The target is a MazF-family toxin of a toxin-antitoxin system from Lentilactobacillus kisonensis: MMDTNDVLVAFIAYKEKTGGKTRPVLLISKRGRQLSVFRITSKYQSKSPRIQKAYCHIVDWQQANLRKPSWIDVGQTITINSEKIKVVKIGTLSDADVFRLSEFIEKHRLEAK

The starting binder is a nanobody (VHH): QVQLVESGGGLVQTGDSLRLSCAASGRTSSLNMMGWFRQAPGKERELVAAIRWNEDRAYYADFAKGRFTISRDNAKNMLYLRMSSLKPEDTAVYYCAATAQPNNNERELLEFYWGQGTQVTVSS

Predicted complex (target, then binder):
Amino acid sequence: MMDTNDVLVAFIAYKEKTGGKTRPVLLISKRGRQLSVFRITSKYQSKSPRIQKAYCHIVDWQQANLRKPSWIDVGQTITINSEKIKVVKIGTLSDADVFRLSEFIEKHRLEAK
Amino acid sequence: QVQLVESGGGLVQTGDSLRLSCAASGRTSSLNMMGWFRQAPGKERELVAAIRWNEDRAYYADFAKGRFTISRDNAKNMLYLRMSSLKPEDTAVYYCAATAQPNNNERELLEFYWGQGTQVTVSS
Repeated sequence: MMDTNDVLVAFIAYKEKTGGKTRPVLLISKRGRQLSVFRITSKYQSKSPRIQKAYCHIVDWQQANLRKPSWIDVGQTITINSEKIKVVKIGTLSDADVFRLSEFIEKHRLEAK
Repeated sequence: QVQLVESGGGLVQTGDSLRLSCAASGRTSSLNMMGWFRQAPGKERELVAAIRWNEDRAYYADFAKGRFTISRDNAKNMLYLRMSSLKPEDTAVYYCAATAQPNNNERELLEFYWGQGTQVTVSS
């Protein structure tokens, strides 16, 4: 059972070759088999300041069952078809991180205008 | 829509206590969480404390534990932050904030509201 603010792992096949990669994502909304998500990444420090402005820190990443300090990329919403891409729930954001994310999204939206 | 108005800030001395208040109005039946952020000069805004609006479940940042207490009065739609043992590093603008369920009954990201802020200054 998946709900908003759940942390999922998506199994994304490579387009042009055999195999694929697993990626953590944050569930924003679910409509039937279509999932809207934000990417989760541990690669913050190597990104440009412009990209970092869209990265929301997950303070309680261990509670969310992530393996490393991680950030939510709120700059891009991605749609996943759960019939075509296997997703597995691994955790959920802490209440504090949901509150932090809500503040961050509001701030990011205002700055982008 | 939810409106939030803070009060109770001011200038105090190290070791003093202060109580901040926040009045919520508007669509308060949809409130999910309320809490306090603070922003010191030159720093990012940070979460101080938060409470579930319909449960006695609170979160405190590490710097607030043991010194700050968040509480609510649902009948009056009031949120409080009692701050004790105040230090100069607690100097900041304190913002009341709230998340609310969207009106459309869909499972979506929560709406976010915040007030104008109230200044707390702690002198040595």

Numbering is sequential along each chain, with no antibody scheme. All structures and outcomes here are computed, and none has been tested experimentally.

The site centres on the helical stretch of the target from Asp95 to Lys107. Target Phe99 lies among binder Met33, Phe37, Leu47, Ala50, Ala97 and Thr99. Binder Arg52 and Arg57 form salt bridges with target Asp95, while binder Arg45 and Glu44 pair with target Glu103 and Lys107, respectively. Each mutant is built on the template, the best design so far, and compared with it.

## Mutant 1: Phe112Ile

Put simply, Phe112Ile is predicted to make the binder grip the target more tightly. In CDR3, Phe112 rests against target Ser102, Glu103 and Glu106. Isoleucine keeps these neighbours and adds target Phe99, while binder Trp114 now meets target Glu103 and hydrogen-bonds to target Glu106. The compact, branched side chain probably fits the helix surface more closely than the ring. This mutant becomes the template.

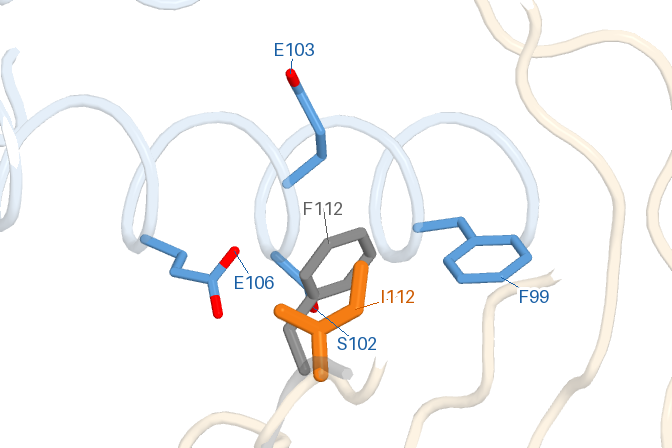
Phe112Ile beside target Phe99, Ser102, Glu103 and Glu106, with the old side chain gray, the new one orange and the target's residues blue. Only one of the repeated predictions is pictured each time, with dashes for its possible hydrogen bonds; the text goes by what most predictions agree on, which may be fewer bonds.

## Mutant 2: Ala97Gln

In terms of predicted binding, Ala97Gln is a long step backward from the template. Ala97, at the base of CDR3, sets its methyl group against target Phe99. With glutamine, no reliable binding arrangement emerges. A longer, polar side chain plausibly finds neither room nor hydrogen-bond partners beside that ring.

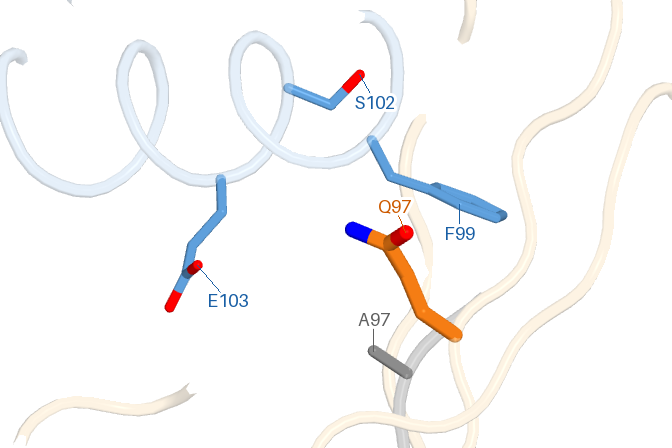
Ala97Gln with target Phe99, Ser102 and Glu103.

## Mutant 3: Gly35Leu

Compared with the template, Gly35Leu produces much looser modelled binding. Gly35 of CDR1 only grazes target Phe99, and the leucine mutant cannot be placed on the target with confidence. Glycine has no side chain, so it may leave space that the ring or neighbouring binder residues need.

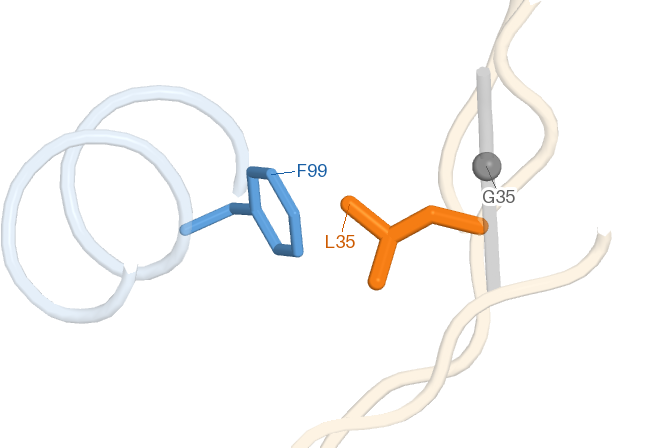
Gly35Leu with target Phe99.

## Mutant 4: Tyr59Arg, Leu110Ala, Ile112Leu

With Tyr59Arg, Leu110Ala and Ile112Leu together, predicted binding worsens sharply. In the template, Tyr59 of CDR2 contacts target Ala96 and hydrogen-bonds to Arg100, Leu110 of CDR3 brushes target Val98 and Ser102, and Ile112 lies along the helix. The mutant has no dependable docked structure. Its new arginine might repel target Arg100, but the effects of the mutations cannot be separated.

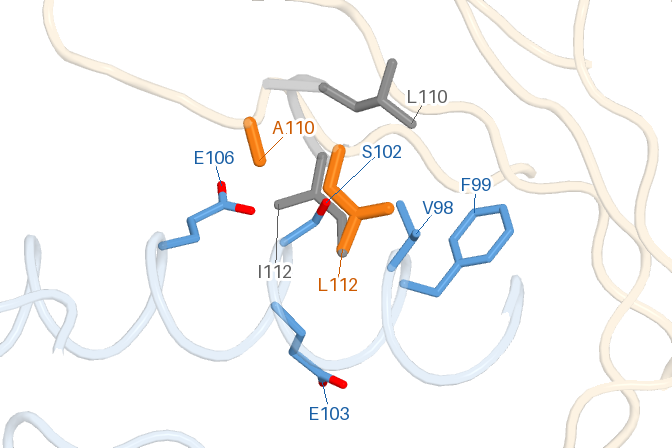
Ile112Leu and Leu110Ala with target Val98, Phe99, Ser102, Glu103 and Glu106.

## Mutant 5: Met33Thr, Met34Leu, Tyr59Phe

Applied to this binder, Met33Thr, Met34Leu and Tyr59Phe are predicted to be highly detrimental. In CDR1, Met33 leans on target Asp95 and Phe99, and Met34 skims Phe99. Threonine shortens the reach of position 33, while phenylalanine lacks the Tyr59 hydroxyl suited to bonding with target Arg100. Either could matter, though no convincing complex is available to show how.

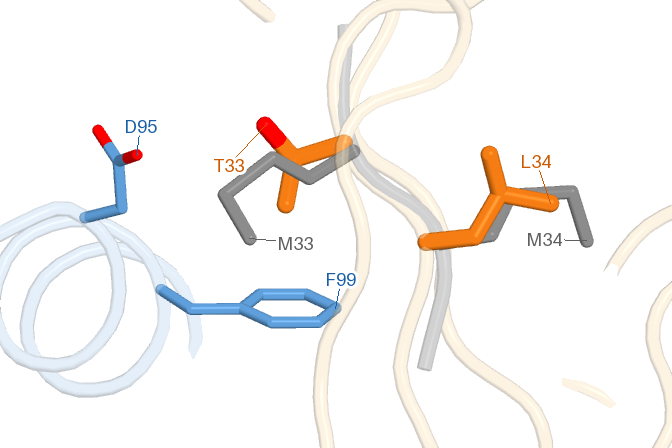
Met33Thr and Met34Leu with target Asp95 and Phe99, the mutant laid onto the earlier design's pose.

## Mutant 6: Met34Ile, Arg107Gln, Leu110Tyr

The prediction places Met34Ile, Arg107Gln and Leu110Tyr together above the template. Ile34 remains at the fringe of target Phe99. In CDR3, Arg107Gln gives up a salt bridge to target Asp3 and a backbone hydrogen bond to Thr4, leaving no lasting contact. Tyr110 goes well beyond leucine's light touch, lying against target Leu101, Ser102 and Ile105 and hydrogen-bonding to Asn5.

Elsewhere, binder Glu106 gains hydrogen bonds to target Ser29 and Ser36, binder Glu108 loses a salt bridge to target Arg31, and binder Leu109 leaves target Phe38. Tyrosine's broad ring and polar tip offer a plausible explanation for the gain, but this mutant does not isolate it. All three mutations enter the template.

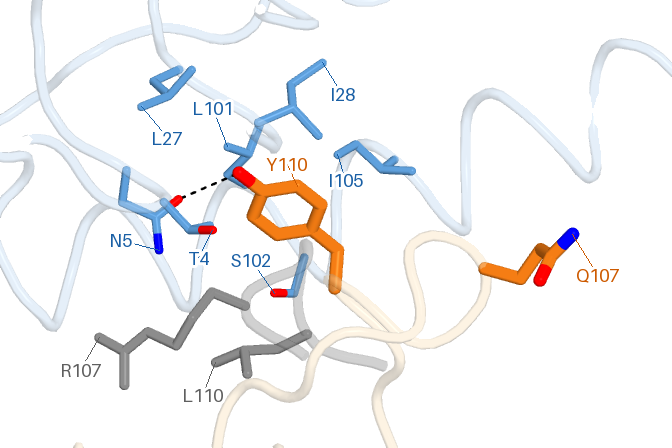
Leu110Tyr and Arg107Gln with target Thr4, Asn5, Leu27, Ile28, Leu101, Ser102 and Ile105.

## Mutant 7: Ala97Ile

Simply put, Ala97Ile is expected to make the binder hold the target far less tightly. The alanine's contact with target Phe99 gives way to an uncertain placement of the whole binder. Since nonpolar isoleucine fares poorly just as glutamine does, size seems the likelier obstacle than polarity.

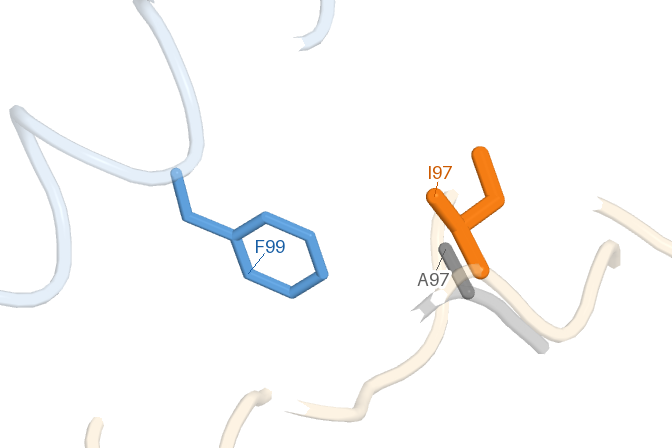
Ala97Ile with target Phe99.

## Mutant 8: Ile112Asp

For computed binding, Ile112Asp is a major step back from the template. Ile112 covers target Phe99, Ser102, Glu103 and Glu106, whereas the aspartate mutant yields no trustworthy complex. Losing nonpolar surface beside the ring while bringing negative charge near the glutamates is probably costly.

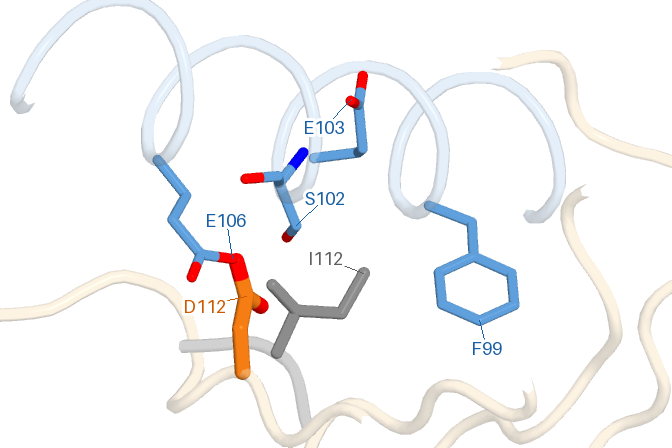
Ile112Asp with target Phe99, Ser102, Glu103 and Glu106.

## Mutant 9: Glu106Gln

Glu106Gln in the binder produces predicted binding roughly equivalent to the template's. This CDR3 glutamate hydrogen-bonds to Ser29 and Ser36 on the target's strands, and glutamine keeps no stable contact. Those bonds apparently add little, perhaps because water serves these polar groups about as well. The template retains Glu106.

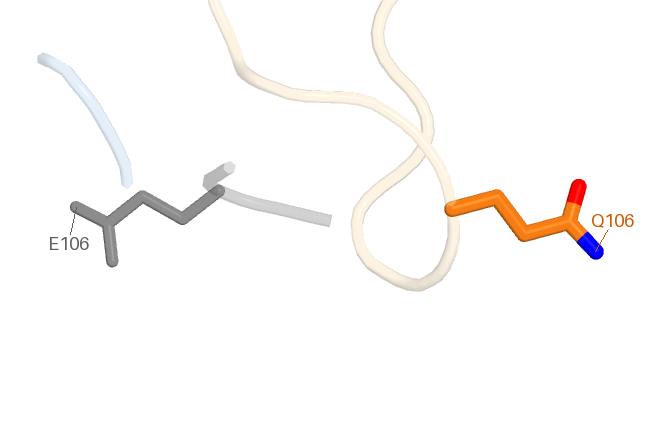
Glu106Gln, with the old binder laid onto the new pose and no target residue near enough to be drawn.

## Mutant 10: Tyr59Phe, Ala97Leu, Ile112Val

When Tyr59Phe, Ala97Leu and Ile112Val are combined, modelled binding falls steeply. The binder shifts on the target. Phe59 loses target Arg100 and touches Asp95, Ala96 and Phe99. Leu97 reaches target Glu103 as well as Phe99, while Val112 retains only Ser102 and Glu106. Binder Met33 trades target Asp95 for Val98, and binder Glu106 leaves target Ser29. Crowding at position 97 would fit the earlier single mutants, but the other mutations may contribute.

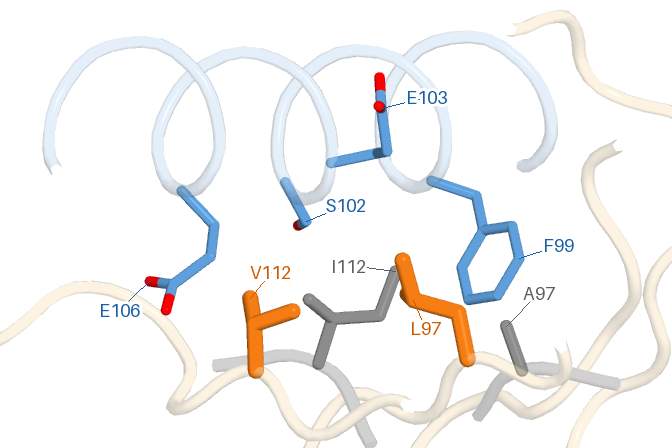
Ile112Val and Ala97Leu with target Phe99, Ser102, Glu103 and Glu106.

## Mutant 11: Met33Ala, Arg52Ser, Glu106Ser

Introduced together, Met33Ala, Arg52Ser and Glu106Ser are predicted to harm binding greatly. Ala33 keeps target Phe99 but no longer reaches Asp95, and Ser52 in CDR2 cannot replace arginine's salt bridge to that aspartate. Ser106 loses target Ser29 and Ser36. A new salt bridge from binder Arg45 to target Glu106 does not compensate. Given mutant 9, the losses around target Asp95 are the stronger suspects.

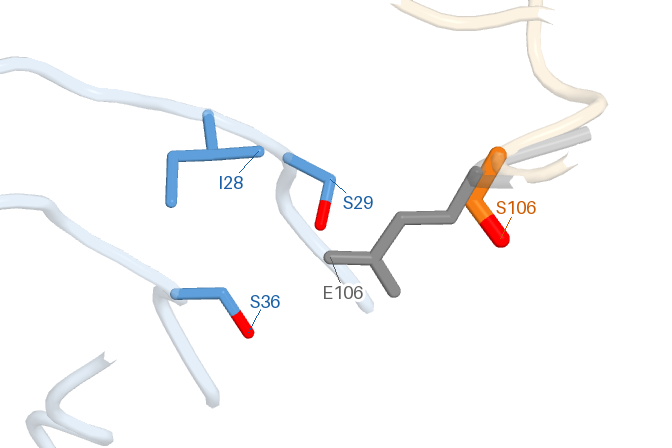
Glu106Ser with target Ile28, Ser29 and Ser36.

## Mutant 12: Tyr59Phe, Glu106Tyr, Ile112Phe

The calculation puts Tyr59Phe, Glu106Tyr and Ile112Phe jointly far below the template. Phe59 stays against target Ala96 and Arg100 without the hydrogen bond. Tyr106 exchanges the target serines for a glancing contact with Arg31. Phe112 has the same neighbours as isoleucine, yet binder Ala97 loses target Phe99, and binder Tyr110 loses target Asn5 and Leu101 while gaining Val98. The restored ring may disturb the fit, consistent with mutant 1, though it is not tested alone here.

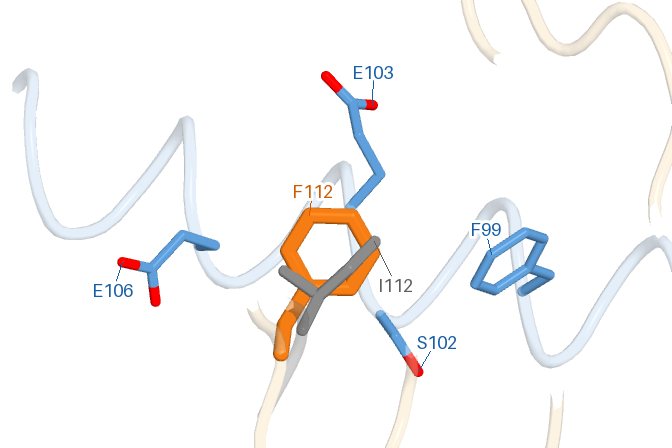
Ile112Phe with target Phe99, Ser102, Glu103 and Glu106.

## Mutant 13: Ala97Val

In short, Ala97Val is predicted to make the binder stick much less tightly. Valine still touches target Phe99, but contacts change farther along CDR3: Glu106 releases target Ser29 and Ser36, Gln107 hydrogen-bonds to target Asp3, and Tyr110 adds target Val98. These changes do not readily explain so large a drop. Even modest extra bulk may prevent close seating around Phe99.

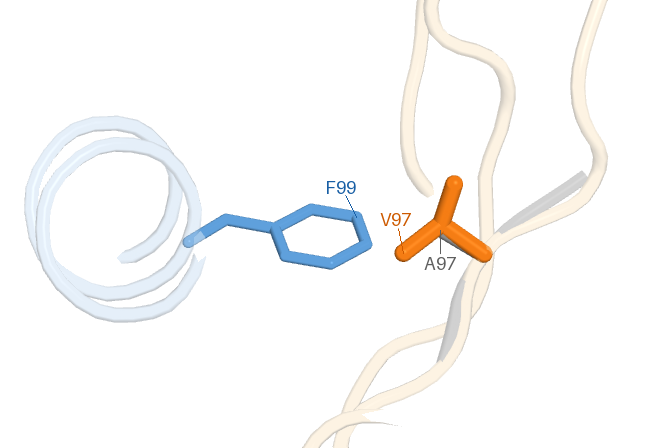
Ala97Val with target Phe99.

## Mutant 14: Tyr59Met, Ala97Pro, Ala98Pro

In predicted binding, Tyr59Met, Ala97Pro and Ala98Pro amount to a large setback. No credible complex is obtained. Methionine lacks the ring and hydroxyl that Tyr59 presents to target Ala96 and Arg100. Binder Ala97 contacts target Phe99 and Ala98 just brushes it, and consecutive prolines could distort the backbone entering CDR3. The individual contributions remain unresolved.

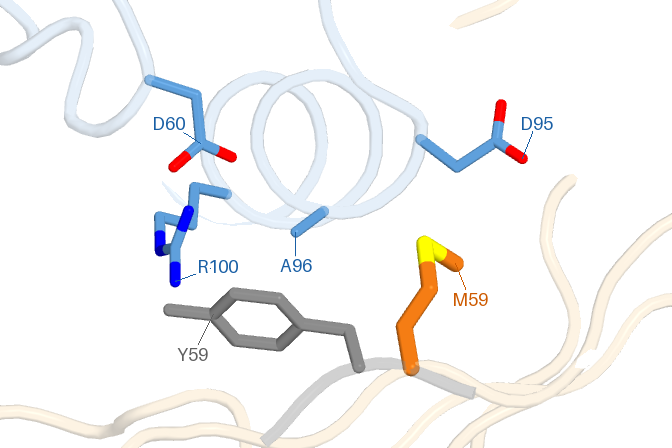
Tyr59Met with target Asp60, Asp95, Ala96 and Arg100.

## Mutant 15: Tyr110Arg

Relative to the template, Tyr110Arg gives looser computed binding. Tyrosine's hydrogen bond to target Asn5 and its packing against Leu101, Ser102 and Ile105 are replaced by faint contacts with Asn5, Val98 and Ser102. Binder Glu106 also loses the target serines. A flexible, charged side chain seems to cover this partly hydrophobic patch poorly, which supports a role for Tyr110 in mutant 6.

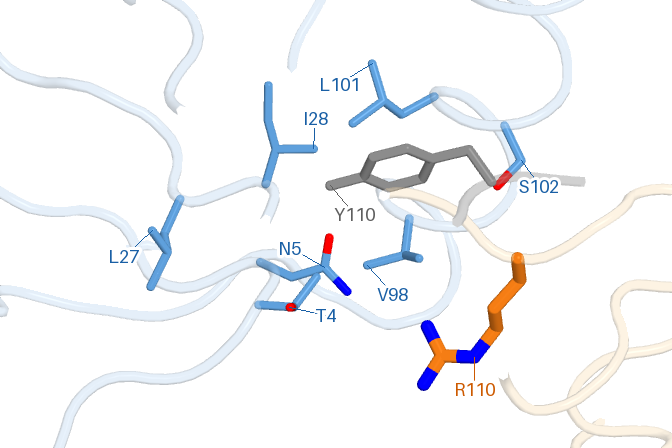
Tyr110Arg with target Thr4, Asn5, Leu27, Ile28, Val98, Leu101 and Ser102.

## Mutant 16: Ile112Tyr

With Ile112Tyr, predicted binding deteriorates markedly. Isoleucine fits against target Phe99, Ser102, Glu103 and Glu106, but tyrosine leaves the binder without a well-defined position. Phenylalanine already does less well than isoleucine here, and an added hydroxyl may demand still more room.

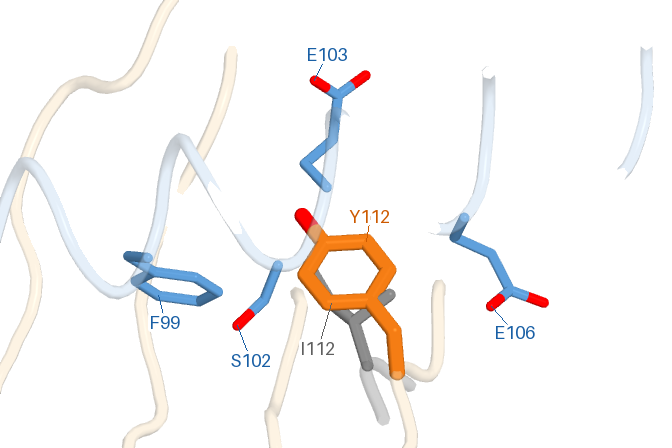
Ile112Tyr with target Phe99, Ser102, Glu103 and Glu106.

## Mutant 17: Gly35Asp, Tyr59Phe, Tyr110Leu

As a set, Gly35Asp, Tyr59Phe and Tyr110Leu are predicted to be very unfavorable for binding. The modelled docking is unreliable. Aspartate brings bulk and charge near target Phe99, while the other mutations remove the hydroxyls suited to bonding with target Arg100 and Asn5. Leu110 is compatible with a docked complex in the starting design, so it is unlikely to explain this result alone.

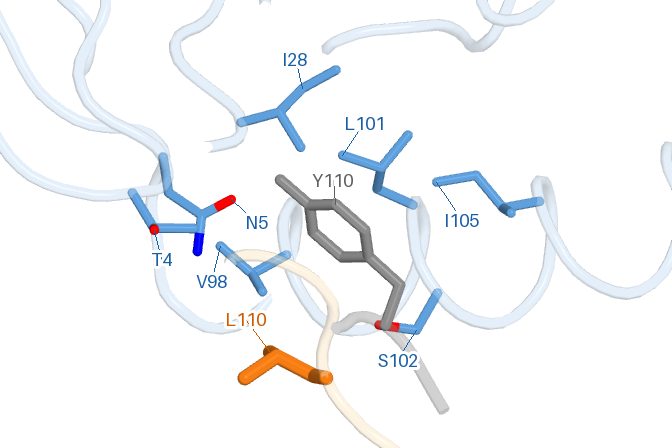
Tyr110Leu with target Thr4, Asn5, Ile28, Val98, Leu101, Ser102 and Ile105, the mutant laid onto the earlier design's pose.

## What the target wants

The best design overall is mutant 6, carrying Met34Ile, Arg107Gln, Leu110Tyr and Phe112Ile: QVQLVESGGGLVQTGDSLRLSCAASGRTSSLNMIGWFRQAPGKERELVAAIRWNEDRAYYADFAKGRFTISRDNAKNMLYLRMSSLKPEDTAVYYCAATAQPNNNEQELYEIYWGQGTQVTVSS

Its interface is modelled with confidence, and it is predicted to bind better than the starting nanobody.

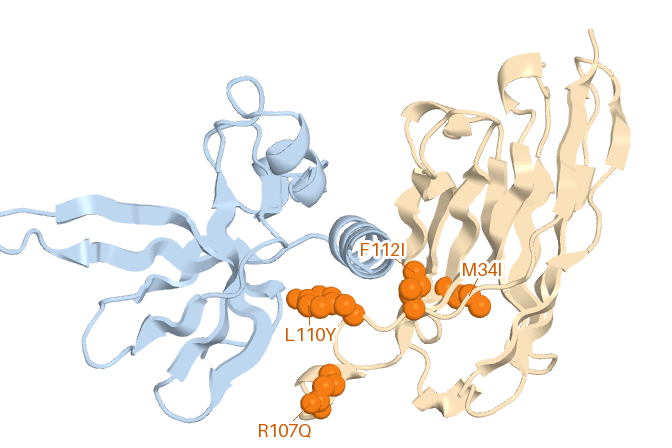
The whole final complex, with the target pale blue, the binder pale orange and side chains that differ from the start as orange spheres.

The predictions favor a close, largely nonpolar enclosure for target Phe99, with binder Gly35 and Ala97 kept small. At binder position 112 they favor isoleucine over an aromatic ring or a negative charge. At position 110 they favor tyrosine over arginine, probably because it both covers target Leu101 and Ile105 and hydrogen-bonds to Asn5.

Around this core, the preferred design keeps binder Arg52 and Arg57 against target Asp95, binder Arg45 and Glu44 against target Glu103 and Lys107, and binder Tyr59 against target Arg100. Evidence for these is less direct: Tyr59 and Arg52 change only alongside other mutations, and the rest never change. The hydrogen bonds of binder Glu106 appear dispensable. Above all, the predictions argue against adding bulk to the small residues beside target Phe99, even when that bulk is hydrophobic.